Substitutions in a minibinder against FlgN

The target was the flagellar protein FlgN from Cohnella, or possibly one domain of it.

Target sequence: MAIQEVISVLERLVEAHEELIALSKSKRESIMSNDVDLLSKTMKQENKLIQTLSDLERERIAASARVLEENGVKAGGSVTLRQVMSSVSDREHSLLLAELEDRLRTQLKELRASNDLNQQLIQHSIDFINLSIELIVPQHDDSYIYRNPSAYSQDNSGAGIYNKRV

Starting minibinder: MNLTPEEVAELFKEKFKPLLDKVEKLIENGSDGDEFLELFNEVFKFQLVLAPGNEEAQEKLEEVMSDPDKTKKFAKKFYKFFKKLFNQ

Here is the predicted structure of the unmutated complex.
Amino acid sequence: MAIQEVISVLERLVEAHEELIALSKSKRESIMSNDVDLLSKTMKQENKLIQTLSDLERERIAASARVLEENGVKAGGSVTLRQVMSSVSDREHSLLLAELEDRLRTQLKELRASNDLNQQLIQHSIDFINLSIELIVPQHDDSYIYRNPSAYSQDNSGAGIYNKRV
Amino acid sequence: MNLTPEEVAELFKEKFKPLLDKVEKLIENGSDGDEFLELFNEVFKFQLVLAPGNEEAQEKLEEVMSDPDKTKKFAKKFYKFFKKLFNQ
Repeated sequence: MAIQEVISVLERLVEAHEELIALSKSKRESIMSNDVDLLSKTMKQENKLIQTLSDLERERIAASARVLEENGVKAGGSVTLRQVMSSVSDREHSLLLAELEDRLRTQLKELRASNDLNQQLIQHSIDFINLSIELIVPQHDDSYIYRNPSAYSQDNSGAGIYNKRV
Repeated sequence: MNLTPEEVAELFKEKFKPLLDKVEKLIENGSDGDEFLELFNEVFKFQLVLAPGNEEAQEKLEEVMSDPDKTKKFAKKFYKFFKKLFNQ
């Protein structure tokens, strides 16, 4: 029956999101330790899992459409989990769908928070390197105060504009 | 879940404190540039992965990494600056 397909796909989505959360934590470990190999490995695994999630989401939409069709409900375009839950009269299925939906919602919040922390740590690491480069870059040779290239004509006698073209 | 800017800054300090401690030891030991280069190689490689679109920064990092004496000079400036920063 199509409802069992929806339940199965949702369970696989929960498992895949748990793996994504674990990978987000591994990515943070790589950022904290400056571990290029761990970062590369984690990003490869993340990319594969994102593809799996895309496939599972397509499966969920298709199975959900079949449930609605079996229950005499017409659905436009994308079918939501809430629509499937509204169409199901079996109490056991309704409770399981609600539990899976709540778990997925919680996992998405956790994943977003974990990824946001990673992005903040990445941005701080980038700022650190930019500052460190300023410590080693001579200000006078390759990194002068840039003027707007379109305005360099007034200053070509005194400033030494680096860019020959605008 | 979401950390404050102060909590993020403390994680950043935790990230780099081991590096600063190792640089301090190399300075105290009078180590030459090869030891500094070995220490910073992974940090620079990691940063190049994080910011691949900054060609100027990549060229300057490669210049520093190409010469152990330049790496040593960089490491001493880095230590002096961030020791001050992290003690605040």

Every structure and binding effect described here was predicted by computation, and none was measured.

Mutant 1. The substitutions p.Phe12Thr and p.Phe46Arg were made together. Phe12, in the binder's first helix, had rested against target His124, Ser125 and Phe128; Phe46, in the second, had covered target Ser30, Ile31, Asn34, Asp35, Val36 and Leu39. Binding was evaluated for the pair, which was predicted to hurt it. No reliable complex emerged. Exchanging two aromatic rings for polar groups probably removed hydrophobic contact, although the blame could not be divided.

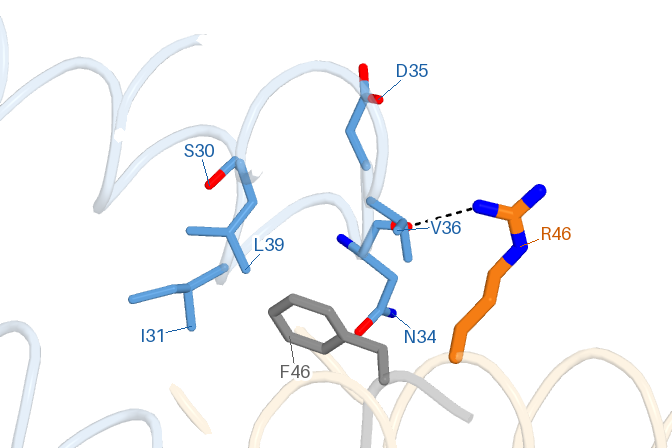
The p.Phe46Arg site beside target Ile31, Asn34, Val36 and Leu39, with the old side chain gray, the new one orange and target residues blue. Throughout, dashed lines are the polar contacts of just the one model drawn; the text counts only contacts that most of the models share.

Mutant 2. The substitution p.Leu11Trp enlarged a first-helix residue that had touched target Met32 and Leu121. Placed in the starting design, it seemed inconsequential for predicted binding and was not kept. Tryptophan preserved both contacts and also reached target Ile31. This nonpolar patch apparently had room for a larger side chain without rewarding it.

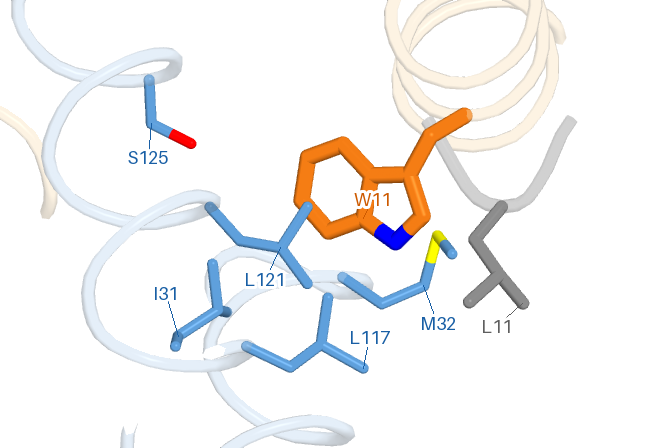
The p.Leu11Trp site with target Ile31, Met32 and Leu121.

Mutant 3. In the binder's third helix, p.Leu61Ile replaced a leucine lying against target Ile133. Predicted binding stayed put, and the substitution was set aside. Isoleucine met the same partner, while binder Phe44 gained contact with target Ile129. The two isomers, equally hydrophobic but differently branched, seemed to serve alike here.

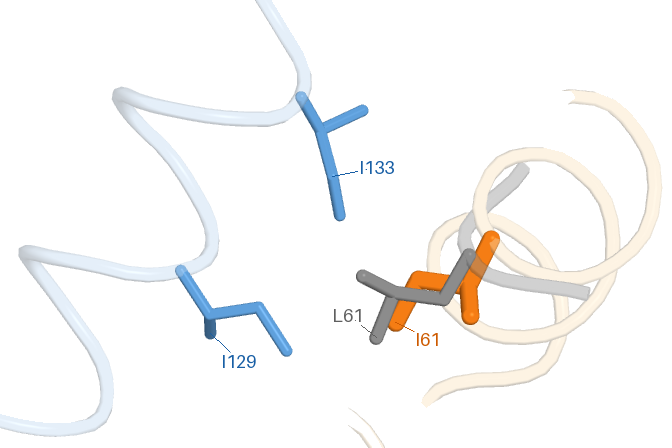
The p.Leu61Ile site with target Ile129 and Ile133.

Mutant 4. The substitution p.Glu42Pro altered a second-helix residue that had only grazed target Asn34 and Val36. On evaluation it helped predicted binding, and this mutant became the best design so far. Proline itself merely brushed Asn34, but the binder settled differently. Its Val43 met target Ile129, and its Gln47 formed hydrogen bonds to target Asn130 and the backbone of Ile126, while its Leu11 and Val64 lost target Met32 and Ile136, respectively. The benefit was probably indirect, arising from proline's constraint on the backbone or from removing a negative charge near target Asp35.

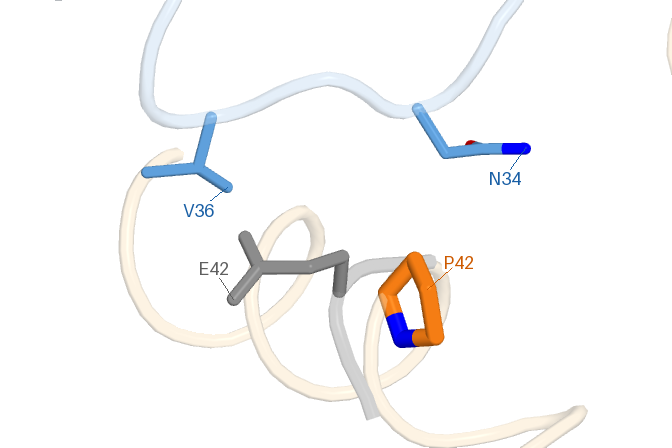
The p.Glu42Pro site with target Asn34 and Val36.

Mutant 5. The substitutions p.Val49Leu and p.Val64Phe enlarged two valines, which had touched target Val36 from the second helix and target Val137 from the third. In the best design so far, the pair appeared unfavorable to predicted binding and was dropped. Leu49 moved to target Leu39 and Ser40, and Phe64 spread over target Ile133, Ile136 and Val137. The binder shifted, however, and its Ala51, Lys60 and Phe78 lost target Ile126, Val137 and Ile136, respectively. Added bulk at either site may have disturbed the fit elsewhere.

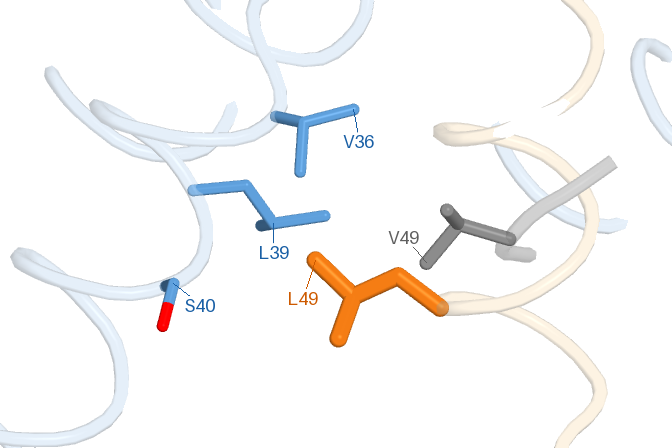
The p.Val49Leu site with target Val36, Leu39 and Ser40.

Mutant 6. In the binder's fourth helix, p.Phe81Leu replaced a ring that had leaned on target Leu135. Predicted binding went up, and the substitution joined Pro42 in the best design so far. Leucine lay against target Phe128 and Leu131. As the binder repositioned, its Val8 moved from target His124 to Gln120, its Leu11 reached target Leu117, its Lys60 met target Glu134, and its Phe16 left target Phe128 and Ile129. A smaller, still hydrophobic side chain plausibly let the fourth helix sit better against the target.

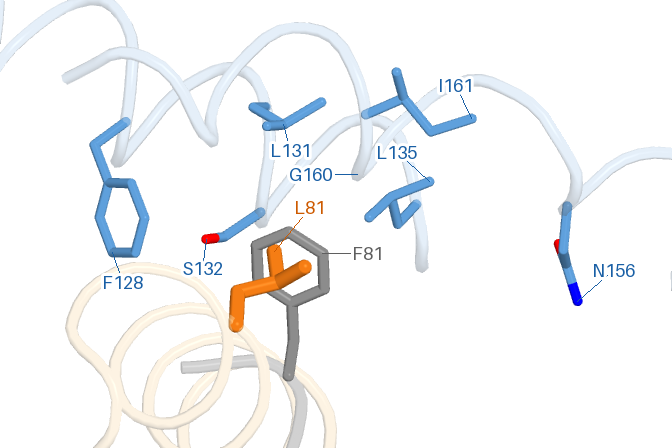
The p.Phe81Leu site with target Phe128, Leu131 and Leu135.

Mutant 7. The substitution p.Lys60Pro removed a third-helix lysine that had formed a salt bridge with target Glu134 and touched target Val137. When evaluated, it neither helped nor hurt predicted binding, and lysine was retained. Proline only skimmed target Ile133. The salt bridge apparently contributed little, as is common where water competes for the charged groups.

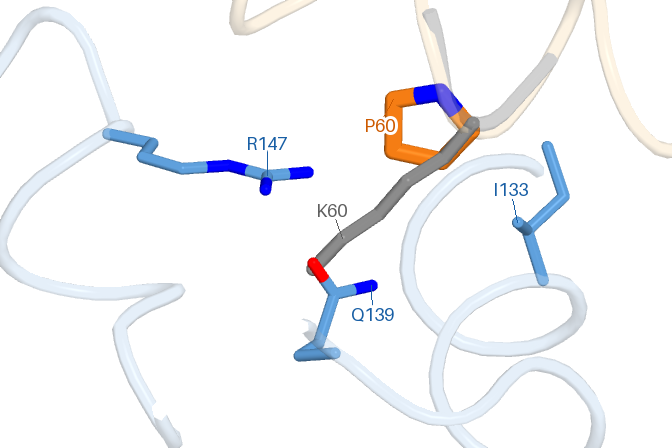
The p.Lys60Pro site near target Ile133, with the old binder superimposed on the new pose.

Mutant 8. The substitutions p.Phe78His and p.Leu81Thr both fell in the fourth helix. Phe78 had contacted target Phe128, Ile129 and Ser132, and Leu81 target Phe128 and Leu131. Together they seemed strongly unfavorable to predicted binding and were discarded. The binder could no longer be placed with confidence. Histidine and threonine were probably too polar for the hydrophobic surface around target Phe128, though neither was tested alone.

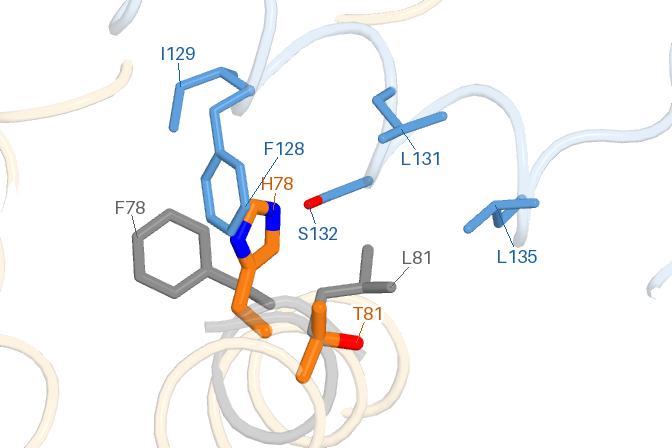
The p.Phe78His and p.Leu81Thr sites near target Phe128, Ile129 and Leu131, with the mutant superimposed on the earlier design's pose.

Mutant 9. The substitution p.Gln47Ala shortened a second-helix residue that had lain against target Ile126 and Ile129 and hydrogen-bonded to target Asn130 and the Ile126 backbone. Predicted binding went down, so glutamine stayed. Alanine kept only the Ile129 contact, and neighboring binder Phe46 lost target Ser30, Asp35 and Val36. A methyl group presumably lacked both the reach and the hydrogen-bonding ability that had steadied this helix.

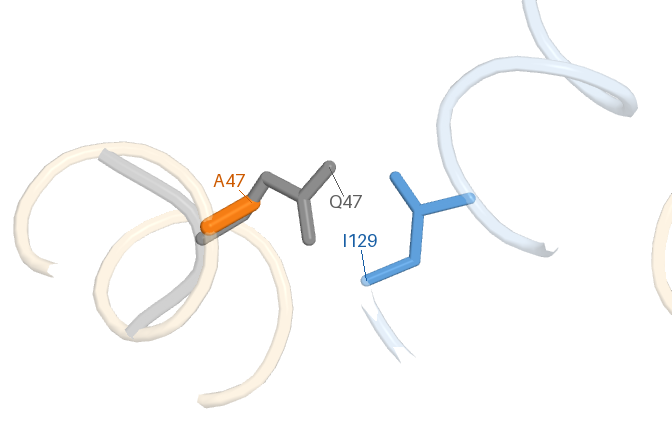
The p.Gln47Ala site with target Ile129, the old binder being superimposed on the new pose.

Mutant 10. At the binder's amino terminus, p.Met1Leu changed a loop residue in faint contact with target Ala113. Binding was evaluated, and the substitution was predicted to make no real difference; it was not carried forward. Leucine made the same glancing contact, suggesting that little depended on this peripheral position.

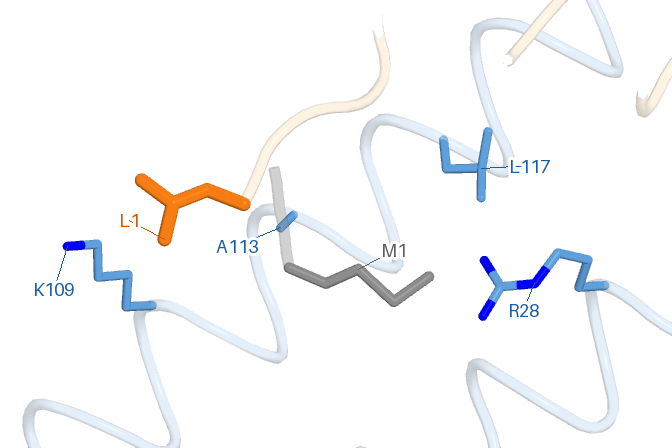
The p.Met1Leu site with target Ala113 and Leu117.

Mutant 11. The substitution p.Phe46Lys replaced the second-helix ring spanning target Ser30, Ile31, Asn34, Asp35, Val36 and Leu39. Introduced into the best design so far, it appeared highly unfavorable to predicted binding and was rejected. No dependable binding arrangement was found. Despite the nearby Asp35, a long, charged side chain seemed ill suited to the target's nonpolar Ile31, Val36 and Leu39, consistent with the arginine in mutant 1.

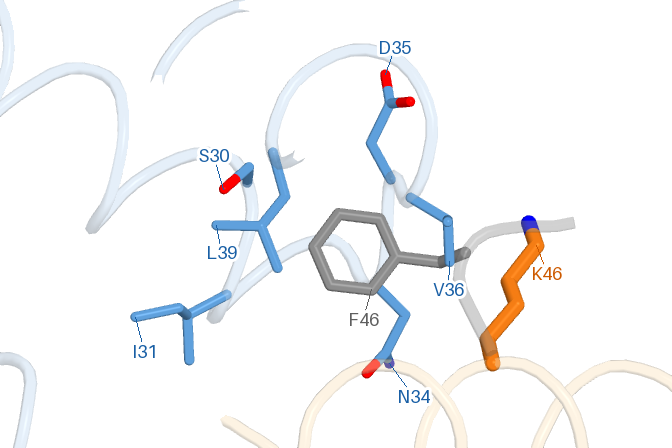
The p.Phe46Lys site with target Ile31, Asp35, Val36 and Leu39.

Mutant 12. The substitutions p.Lys15Ala and p.Gln47Ala were combined. Lys15, in the first helix, had touched target Met32 and hydrogen-bonded to target Asn34 and the Ile31 backbone; Gln47 had engaged target Ile126, Ile129 and Asn130. Predicted binding fell sharply, and neither substitution was kept. The modelled complex was too uncertain to assign contacts. Because p.Gln47Ala alone had cost less, trimming Lys15 probably added to the damage, at least when Gln47 was also missing.

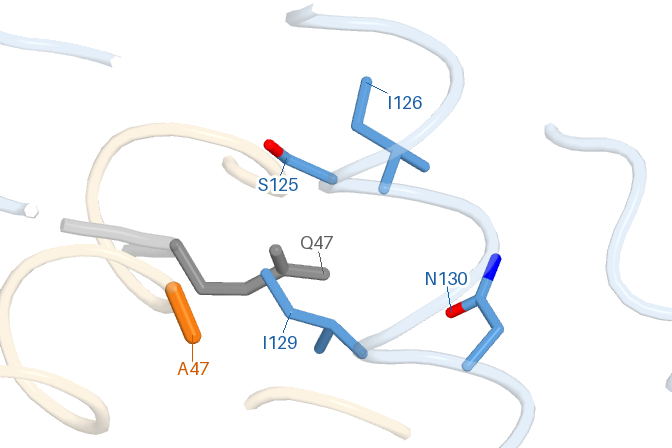
The p.Gln47Ala site with target Ile126, Ile129 and Asn130.

Mutant 13. The substitutions p.Val43Gln and p.Lys70Val changed a second-helix valine that had rested on target Ile129 and a fourth-helix lysine that had scarcely reached target Ile136. On evaluation the pair left predicted binding about where it was, and was not adopted. Gln43 kept Ile129 and added a hydrogen bond to target Asn34, while Val70 only grazed target Ile136 and Val137. Losses elsewhere, including binder Phe46 from target Asp35 and binder Val64 from target Ile136, may have offset the gains.

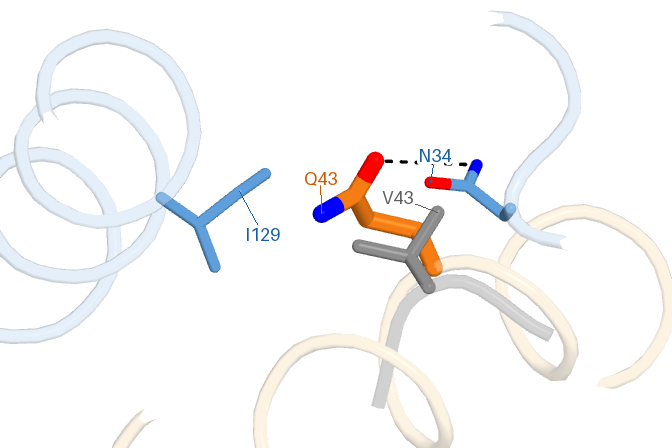
The p.Val43Gln site with target Asn34 and Ile129.

Mutant 14. The substitution p.Lys60Gly removed the third-helix side chain that had paired with target Glu134 and touched target Val137. It seemed to be of no consequence for predicted binding, and the best design so far was unchanged. Glycine had only marginal contact with target Ile133. Since proline and glycine, both poor helix formers, were tolerated, this position appeared to demand neither a charge nor a particular shape.

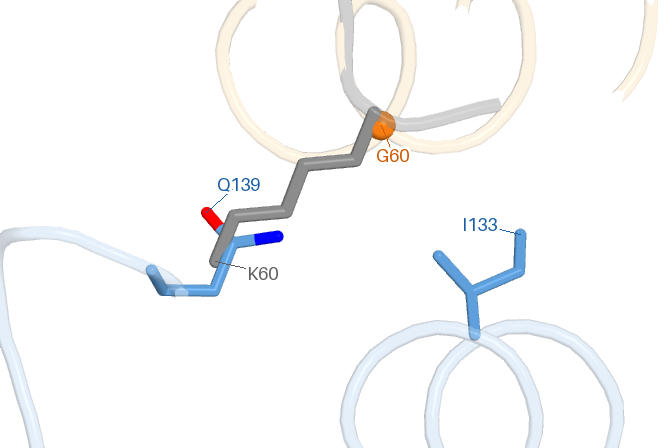
The p.Lys60Gly site near target Ile133, with the old binder superimposed on the new pose.

Mutant 15. The substitutions p.Phe46Val and p.Pro52Ser were made together. Phe46 had covered the target from Ser30 and Ile31 to Val36 and Leu39, whereas Pro52, in a binder loop, had made no consistent target contact. Predicted binding rose, and both entered the best design so far. Val46 touched target Asn34 and Val36, and Ser52 remained without a steady partner. The binder moved, bringing its Val8, Leu11 and Lys45 against target His124, Met32 and Val36, respectively, while its Gln47 lost the hydrogen bond to target Asn130. A compact nonpolar residue at 46, a more flexible loop, or both may have improved the seating.

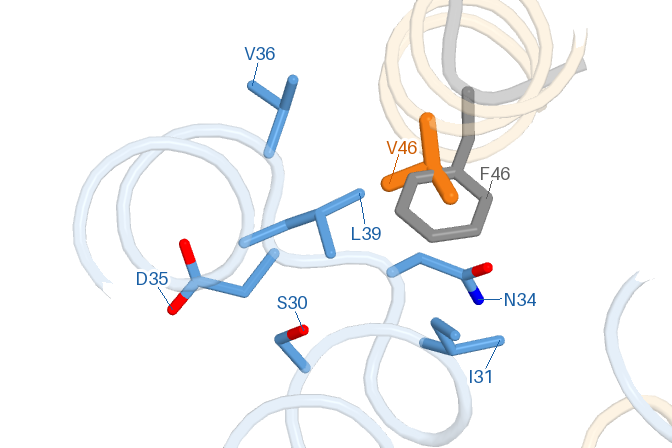
The p.Phe46Val site with target Ile31, Asn34, Val36 and Leu39.

Mutant 16. The substitution p.Lys15Ile replaced the first-helix lysine that had lain along target Ile31 and Met32 and hydrogen-bonded to target Asn34 and the Ile31 backbone. Binding was evaluated and was predicted to be essentially unchanged, so lysine remained. Isoleucine kept the Met32 contact and bonded to Asn34 through its own backbone, while a shift brought binder Phe16 onto target Phe128 and Ile129. Taken with mutant 12, this suggested that side-chain bulk beside Met32 mattered more than positive charge.

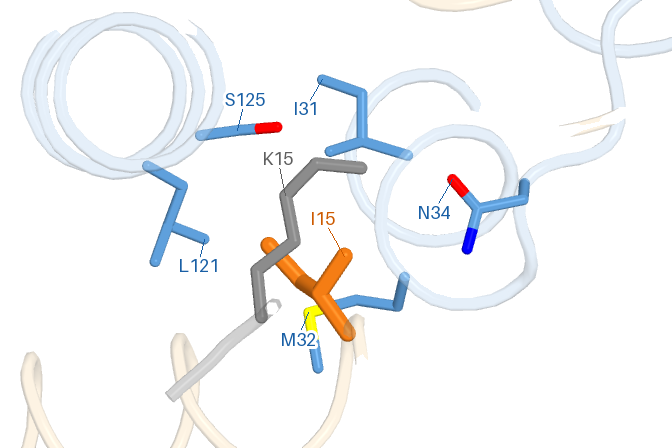
The p.Lys15Ile site with target Ile31, Met32 and Asn34.

The best design overall was mutant 15, carrying p.Glu42Pro, p.Phe46Val, p.Pro52Ser and p.Phe81Leu. It was predicted to bind far better than the starting design, and its interface was modelled with confidence.

Final minibinder: MNLTPEEVAELFKEKFKPLLDKVEKLIENGSDGDEFLELFNPVFKVQLVLASGNEEAQEKLEEVMSDPDKTKKFAKKFYKLFKKLFNQ

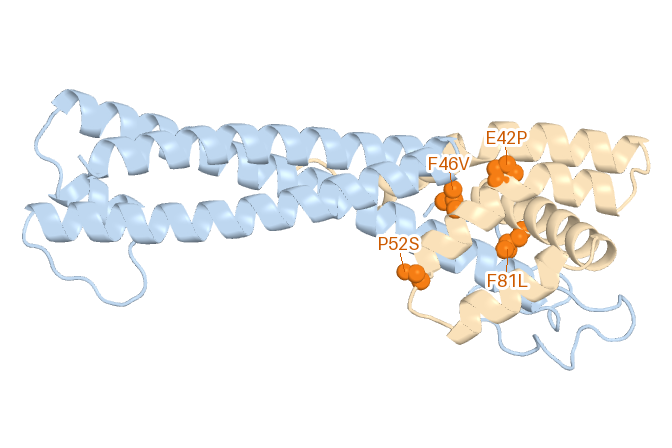
The whole final complex, with the target pale blue, the binder pale orange and side chains differing from the start shown as orange spheres.

The predictions favored a largely hydrophobic interface built from well-fitting side chains. Binder Phe12, Phe78, Leu81, Phe82 and Leu85 gathered around target Phe128, with leucine preferred to phenylalanine at 81. Binder Phe74 covered target Ile129, Ser132, Ile133 and Ile136, and binder Leu50 bridged target Ile31, Leu39, Ile122 and Ile126, although neither was varied. Near target Asn34 and Val36, the favored binder had proline at 42 and a nonpolar residue at 46, where valine sufficed alongside Ser52. Glutamine was preferred to alanine at binder position 47, beside target Ile126 and Ile129, and position 15 accepted lysine or isoleucine against target Met32.

The predictions argued against a positive charge at binder position 46, polar residues at 78 and 81 together, alanine at both 15 and 47, and enlarging 49 and 64 at once. The substitutions tried at binder positions 1, 11, 60 and 61 made little computed difference. Each predicted improvement came with a repositioning of the binder, which suggested that overall fit counted for more than any single added contact.